Aromatic packing and charge at an antibody interface with ribosomal protein bS16

A surface that mixes exposed hydrophobic side chains with charged ones poses a chemical problem: a binder has to cover the former without stripping the latter of water and leaving them unpaired. The site examined here, on the bacterial small ribosomal subunit protein bS16, was of this kind, with methionine and valine lying among arginine, lysine and glutamate on its strands. All the structures and binding outcomes described were predicted by computation, and none was measured.

The target sequence was: MAVVIRLARMGAKHDPKYRITVADSRRYVTGKFLEVLGVYNPTPRGNDKKVELDLAKVEAWIKKGAQPTDRVKHVIKLAQGK

The starting antibody Fv was: VH: QVQLQQSGPRLVRPSQTLSLTCAISGDKILSFSTDWSWIRQSPSRGLEWLGRTFPFFSGDNDYAVSVKSRITVNPDTSRNQFTLQLNSVTPEDTALYYCARLDVEGGSYYFDYWGQGTLVTVSS VL: QSALTQPASVSGSPGQSITISCTGTSSDGGDLDDVSWYQQHPDKAPKVLLYDVDKSPSGVSSRFSGSKSGNTASLTISGLQAEDQADYHCSSDQSDDFIVFGGGTKLTVL

Computed backbone of the complex, before any changes:
Amino acid sequence: MAVVIRLARMGAKHDPKYRITVADSRRYVTGKFLEVLGVYNPTPRGNDKKVELDLAKVEAWIKKGAQPTDRVKHVIKLAQGK
Amino acid sequence: QVQLQQSGPRLVRPSQTLSLTCAISGDKILSFSTDWSWIRQSPSRGLEWLGRTFPFFSGDNDYAVSVKSRITVNPDTSRNQFTLQLNSVTPEDTALYYCARLDVEGGSYYFDYWGQGTLVTVSS
Amino acid sequence: QSALTQPASVSGSPGQSITISCTGTSSDGGDLDDVSWYQQHPDKAPKVLLYDVDKSPSGVSSRFSGSKSGNTASLTISGLQAEDQADYHCSSDQSDDFIVFGGGTKLTVL
Repeated sequence: MAVVIRLARMGAKHDPKYRITVADSRRYVTGKFLEVLGVYNPTPRGNDKKVELDLAKVEAWIKKGAQPTDRVKHVIKLAQGK
Repeated sequence: QVQLQQSGPRLVRPSQTLSLTCAISGDKILSFSTDWSWIRQSPSRGLEWLGRTFPFFSGDNDYAVSVKSRITVNPDTSRNQFTLQLNSVTPEDTALYYCARLDVEGGSYYFDYWGQGTLVTVSS
Repeated sequence: QSALTQPASVSGSPGQSITISCTGTSSDGGDLDDVSWYQQHPDKAPKVLLYDVDKSPSGVSSRFSGSKSGNTASLTISGLQAEDQADYHCSSDQSDDFIVFGGGTKLTVL
């Protein structure tokens, strides 16, 4: 059983937005999340932020062995300003 | 304790705009794991989800196909409330309107808190 | 109309078990991956009984149980009681981020 940190798509199909979620990779088809850590909007409008992410919780889950996807690693860098 | 308190007029004339407000107490509208919806109910159509707002994303609302051309759901994070606007109403929009919270944390996909309901009549 | 079909009414006597069906329109049953059931008494907002087909929120009686087979989800009420007389609604949480309700079922306790 693998715990992953991944993007869960939301929003319109041509304008996707995401929740950053912790999930069991074997059961993600049912849409179940263990926790929601933040949000990611590739195309922010107005005063919207591109990323809002609880970095302390992200770090804690990674220390417990959760595996971020490549897309989540990119989003973490954005939240850190790197 | 979370409470959703609805307000707005109960009588609207055809072709006008129906406007309702849902005020939230005991929770914050701005949350990573929650969506805020309007649902209506009529004897002929039962419960009908109308649309939702997720306030982190400006204009990122999903609307039911049946009302998509006429509906707007707007968050107001400073007042911790959200509104429904339904344009160009007809008597078929007569229904009991609810606001409701959907919290997806922990994998729960059901409306756990509902407003008290507002019966809106559309007639001349 | 609704993409989820329920019988308009069902009835039962106290102590009996009754089942309310909720049938999706998809031939592969995809519409029913995540089904919830709501109970609604007159002049009240709906209250969730079950979610994710067969799971109960805290405080919901174990007399309410759920199942899914193919293109049909079912709510079963065992040990029927007078206060179970209400309207019952199914819903499905679609993968494209919106929720569809069934047409509703009026339960009469005889």

Numbering ran sequentially along each chain, and binder residues are marked heavy or light. At the start, heavy Phe32, Phe54, Phe56 and Phe57 gathered around target Val39, heavy Asp35 formed a salt bridge with target Arg19, and heavy Ser58 hydrogen-bonded to target Asp48. A script chose the mutations, and each variant was compared with the parent sequence, the best design up to that point.

The first variant combined heavy F54L and F56R in CDR-H2. Heavy Phe54 had rested on target Met10, Arg19 and Val39, and heavy Phe56 on target Val39 and Glu52. The variant scored far below the parent sequence and could not be placed reliably on the target. Losing two rings probably removed much of the nonpolar cover, although their separate contributions were unresolved.

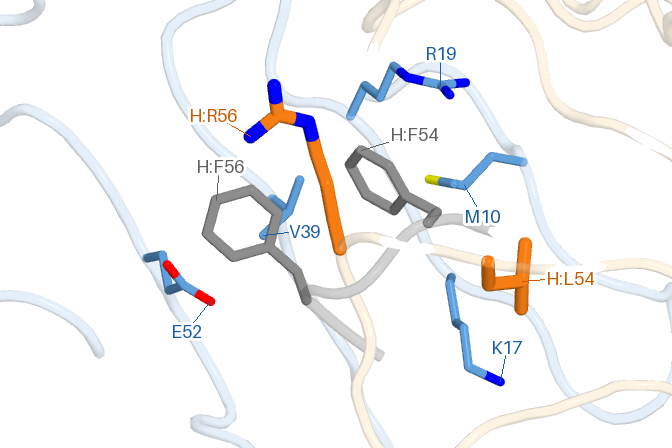
Heavy F54L and F56R, with old side chains in gray, new ones in orange, and target Met10, Lys17, Arg19, Val39 and Glu52 in blue. The close-ups each come from a single predicted structure, whose polar contacts are dashed; a bond that most other predictions lack is treated as absent in the text.

Heavy F56N was paired with heavy V104L, altering the ring over target Val39 and Glu52 and a CDR-H3 valine that lay against target Arg19. Predicted affinity was much lower, and no dependable binding mode emerged. A small polar amide may have been a poor substitute for the ring, but the larger leucine could also have contributed.

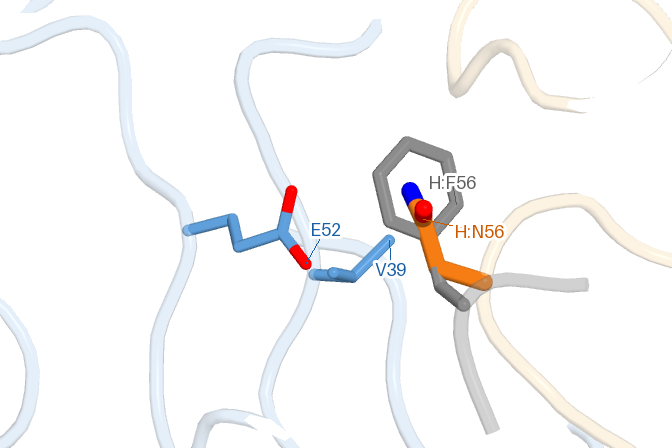
Heavy F56N beside target Val39 and Glu52.

Heavy F32K and F54T came next. In CDR-H1, Phe32 had spanned target Val36, Leu37, Gly38, Val39 and Glu52 while its backbone hydrogen-bonded to target Arg19; heavy Phe54 had covered target Met10, Arg19 and Val39. The pair was predicted to weaken binding greatly. The geometry became uncertain, plausibly because neither lysine nor threonine offers a broad hydrophobic face.

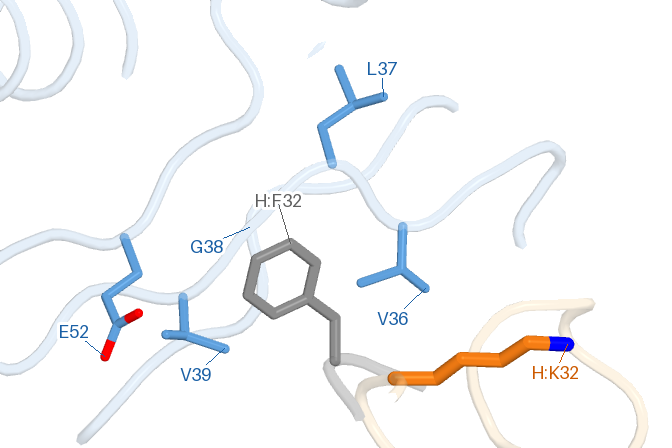
Heavy F32K, overlaid on the parent pose, with target Val36 to Val39 and Glu52.

Heavy E105P replaced a CDR-H3 glutamate that sat near the like charge of target Glu35. This variant scored below the parent sequence. The proline only grazed target Phe33, Leu34 and Glu35, and heavy Val104 lost its contact with target Arg19. Any relief of repulsion was apparently outweighed, perhaps by the constraint that proline places on a loop.

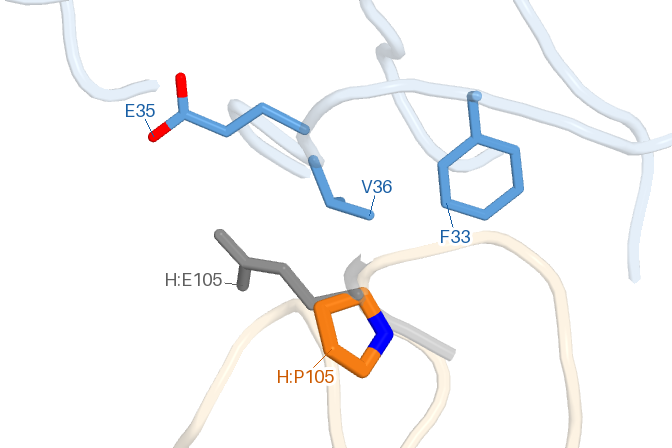
Heavy E105P with target Phe33, Glu35 and Val36.

Heavy F56Y added a hydroxyl to the ring lying on target Val39 and Glu52. Predicted affinity was lower. Tyrosine kept both contacts, but heavy Phe54 no longer packed against target Arg19, suggesting that accommodating the hydroxyl disturbed the neighbouring ring.

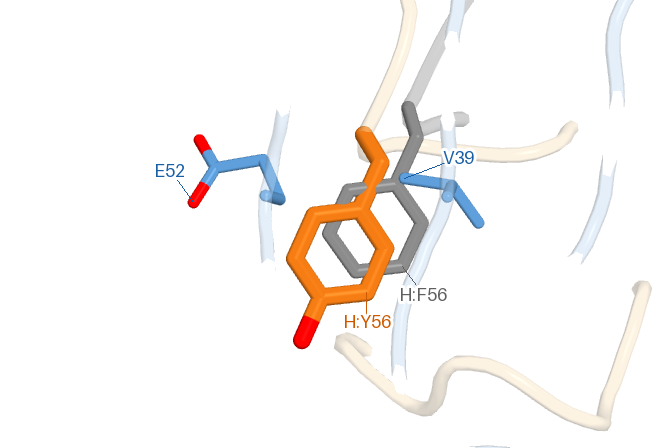
Heavy F56Y with target Val39 and Glu52.

In heavy G107I, a branched side chain was introduced at a CDR-H3 glycine that had just brushed target Lys32 and Phe33. The mutation was predicted to weaken binding severely, and the complex had no trustworthy arrangement. The loop may have lacked room for isoleucine or needed a backbone conformation that favors glycine.

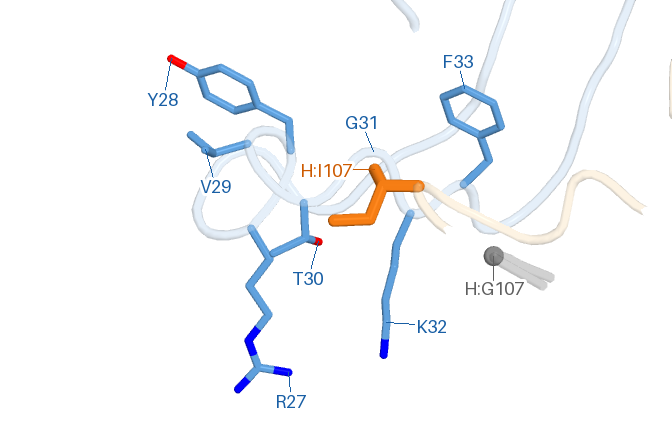
Heavy G107I, overlaid on the parent pose, with target Arg27 to Phe33.

Heavy F56D exchanged the ring against target Val39 and Glu52 for a short acidic side chain. On its own, it scored far below the parent sequence. No contacts could be assigned with confidence, but aspartate would probably have uncovered the valine while bringing negative charge toward the glutamate.

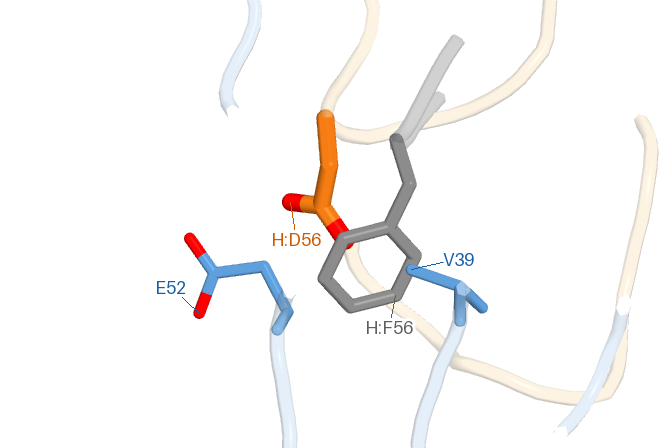
Heavy F56D shown with target Val39 and Glu52.

Light D97L altered a CDR-L3 aspartate in marginal contact with target Met10 and Gly11. Predicted affinity was essentially unchanged, and the mutation was not retained. Leucine found no persistent partner, while heavy Asp60 came near the like charge of target Asp15. The position seemed too peripheral for the added hydrophobic surface to be used.

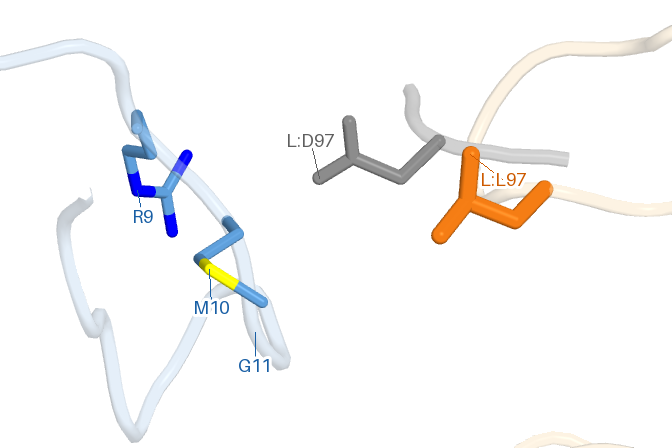
Light D97L with target Arg9, Met10 and Gly11.

Heavy S33Q and F57L were introduced together. The serine had touched target Val36, and the phenylalanine had reached across target Met10, Lys17, Val39, Tyr40 and Asn41. Predicted affinity was far lower, with no well-defined placement of the antibody. Leucine, though hydrophobic, may have lacked the reach of the ring, but it was never tested without the glutamine.

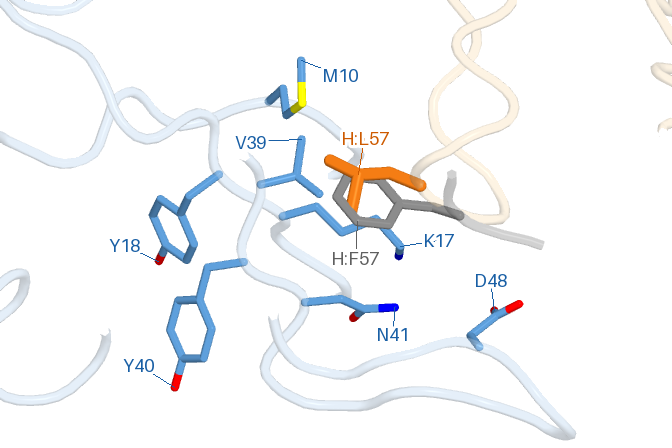
Heavy F57L with target Met10, Lys17, Val39, Tyr40 and Asn41.

The same positions were changed in heavy S33Y and F57D, placing a ring at the contact with target Val36 and an acid at the patch around target Met10, Lys17 and Val39. This combination scored far below the parent sequence and left the binding mode unresolved. A ring gained in one loop seemingly could not replace a ring lost from another, and may itself have caused crowding.

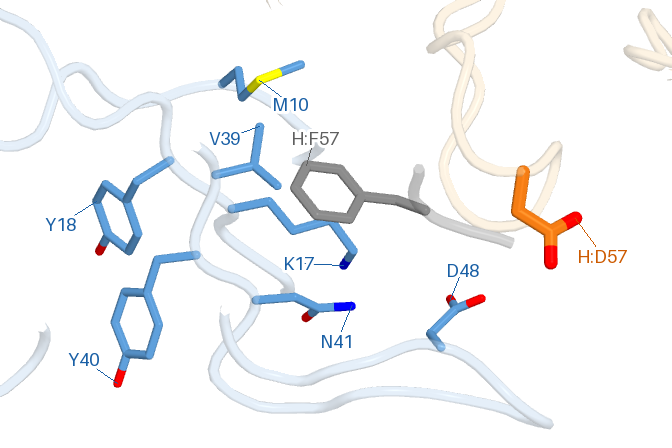
Heavy F57D, overlaid on the parent pose, with target Met10, Lys17, Val39 and Asp48.

Heavy S33T with F56L added a methyl group beside target Val36 and made the side chain over target Val39 and Glu52 aliphatic. The mutations were predicted to weaken binding sharply, and no reliable complex was obtained. Hydrophobicity alone may have been insufficient at heavy position 56, although the threonine could have shared responsibility.

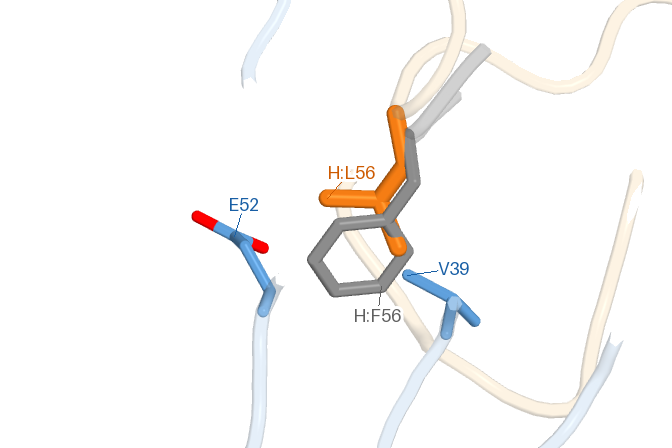
Heavy F56L with target Val39 and Glu52.

Heavy S33Q was then made alone, lengthening the side chain that met target Val36. It scored below the parent sequence. Glutamine still touched that valine, but the antibody shifted and heavy Phe54 lost contact with target Arg19, as might be expected if space were tight. The penalty was smaller than when heavy F57L accompanied it, implying that the leucine had added a cost.

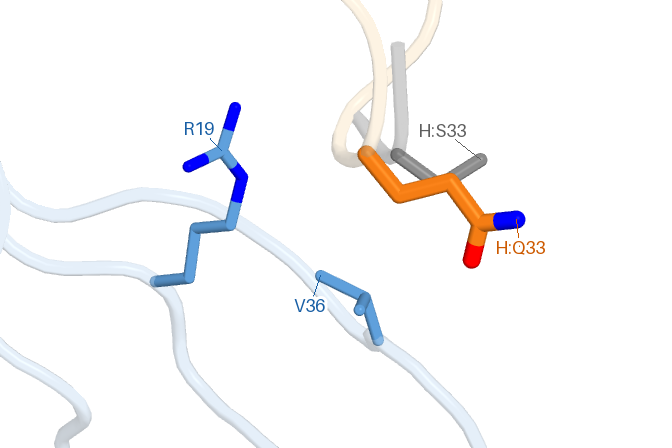
Heavy S33Q with target Arg19 and Val36.

Heavy D60F and Y109A changed a CDR-H2 aspartate that skimmed target Lys17 and a CDR-H3 tyrosine that scarcely reached target Phe33. Predicted affinity was higher, and both mutations entered the parent sequence. Heavy Phe60 settled against target Met10, heavy Ala109 made no lasting contact, and heavy Glu105 gained packing against target Glu35. Extending the aromatic cover over the methionine was a plausible explanation, though neither mutation was isolated.

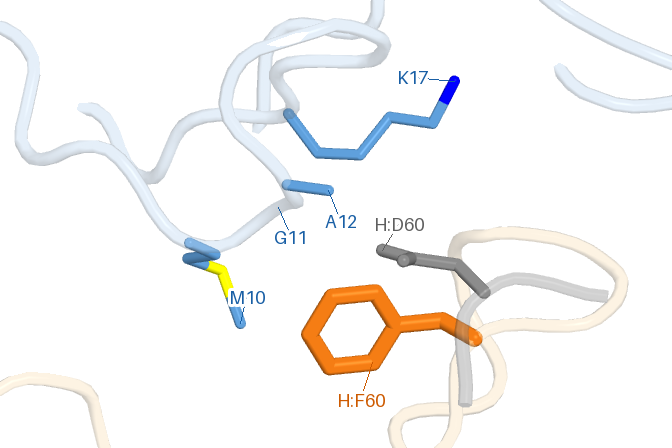
Heavy D60F with target Met10, Gly11, Ala12 and Lys17.

On this background, heavy F56R put a positive charge in place of the ring on target Val39 and Glu52. It was predicted to weaken binding. Arginine formed a salt bridge with target Glu52 but gave up the packing on target Val39. An ion pair competing with water was probably worth less than the nonpolar contact it displaced.

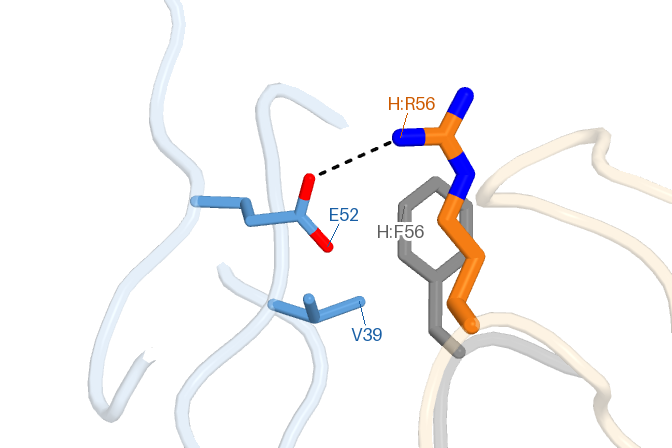
Heavy F56R with target Val39 and Glu52.

Heavy F32K and F56R placed basic residues at two positions contacting target Val39 and Glu52, the former also covering target Val36 to Gly38 and bonding to target Arg19 through its backbone. The variant scored far below the parent sequence, and its orientation was uncertain. Since the arginine alone had cost less, the lysine appeared to add a penalty, perhaps through lost packing or repulsion from target Arg19.

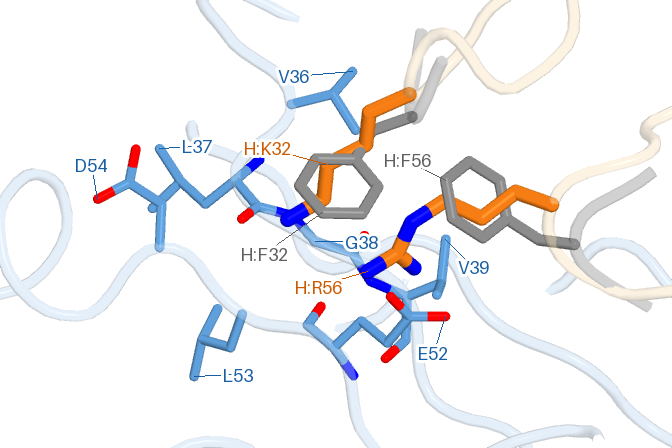
Heavy F32K and F56R, overlaid on the parent pose, with target Val36 to Val39 and Glu52 to Asp54.

Light D34I removed a CDR-L1 carboxylate that had made glancing contact with target Lys32. The variant scored above the parent sequence and replaced it. Isoleucine had no stable contact with the target, but heavy Glu105 now packed against target Val36 and hydrogen-bonded to its backbone. The benefit may therefore have been indirect, arising from an adjustment of CDR-H3.

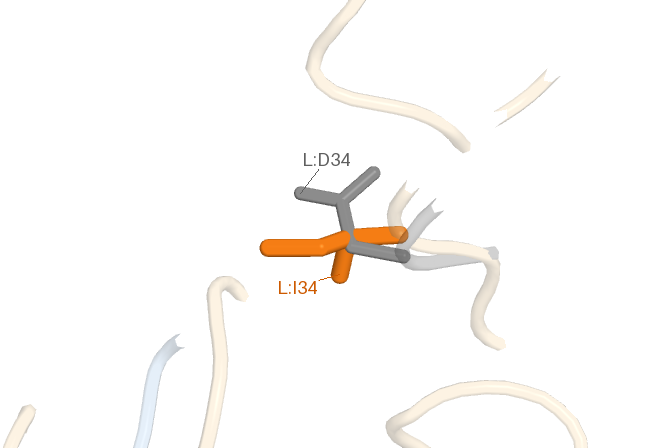
Light D34I, with the earlier binder overlaid on the variant's pose and no target residue near enough to draw.

Heavy S58T was combined with heavy S108R. The first serine had hydrogen-bonded to target Asp48 through both backbone and side chain, and the second had lain against target Gly31. Together the mutations were predicted to strengthen binding, and both were kept. Threonine preserved the bonds to target Asp48, whereas arginine found no consistent partner. These contacts did not explain the gain, and neither mutation could be credited alone.

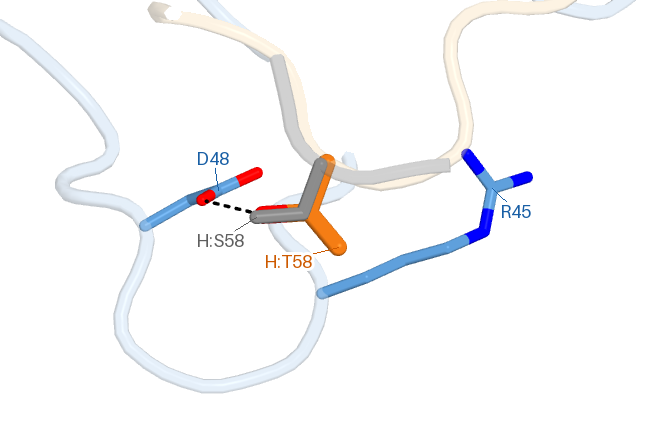
Heavy S58T with target Arg45 and Asp48.

The best design overall thus carried heavy S58T, D60F, S108R and Y109A together with light D34I. It scored far above the starting design, and its interface was predicted with confidence.

Its sequence was: VH: QVQLQQSGPRLVRPSQTLSLTCAISGDKILSFSTDWSWIRQSPSRGLEWLGRTFPFFTGFNDYAVSVKSRITVNPDTSRNQFTLQLNSVTPEDTALYYCARLDVEGGRAYFDYWGQGTLVTVSS VL: QSALTQPASVSGSPGQSITISCTGTSSDGGDLDIVSWYQQHPDKAPKVLLYDVDKSPSGVSSRFSGSKSGNTASLTISGLQAEDQADYHCSSDQSDDFIVFGGGTKLTVL

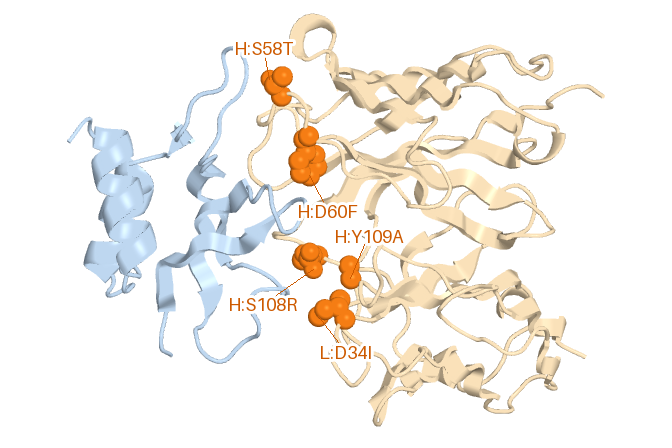
The final complex, with the target in pale blue, the binder in pale orange, and side chains that differ from the start as orange spheres.

Taken together, the predictions favored a heavy-chain aromatic cluster bordered by polar contacts. Phenylalanines at heavy positions 32, 54, 56 and 57 surrounded target Val39, and another at 60 extended the cover over target Met10. The evidence was most direct at heavy position 56, where tyrosine, arginine and aspartate each lowered predicted affinity. Around the cluster, the favored design kept an acid at heavy 35 for target Arg19, a small hydroxyl residue at heavy 58 for target Asp48, a valine at heavy 104 against target Arg19 and Phe33, and a glutamate at heavy 105 bonded to the backbone of target Val36.

The predictions disfavored trading the central rings for smaller or charged side chains, even when a salt bridge resulted, as well as adding bulk at heavy Ser33 or Gly107 and placing proline at heavy 105. The computed gains all came from variants that left the aromatic cluster intact and altered its margins.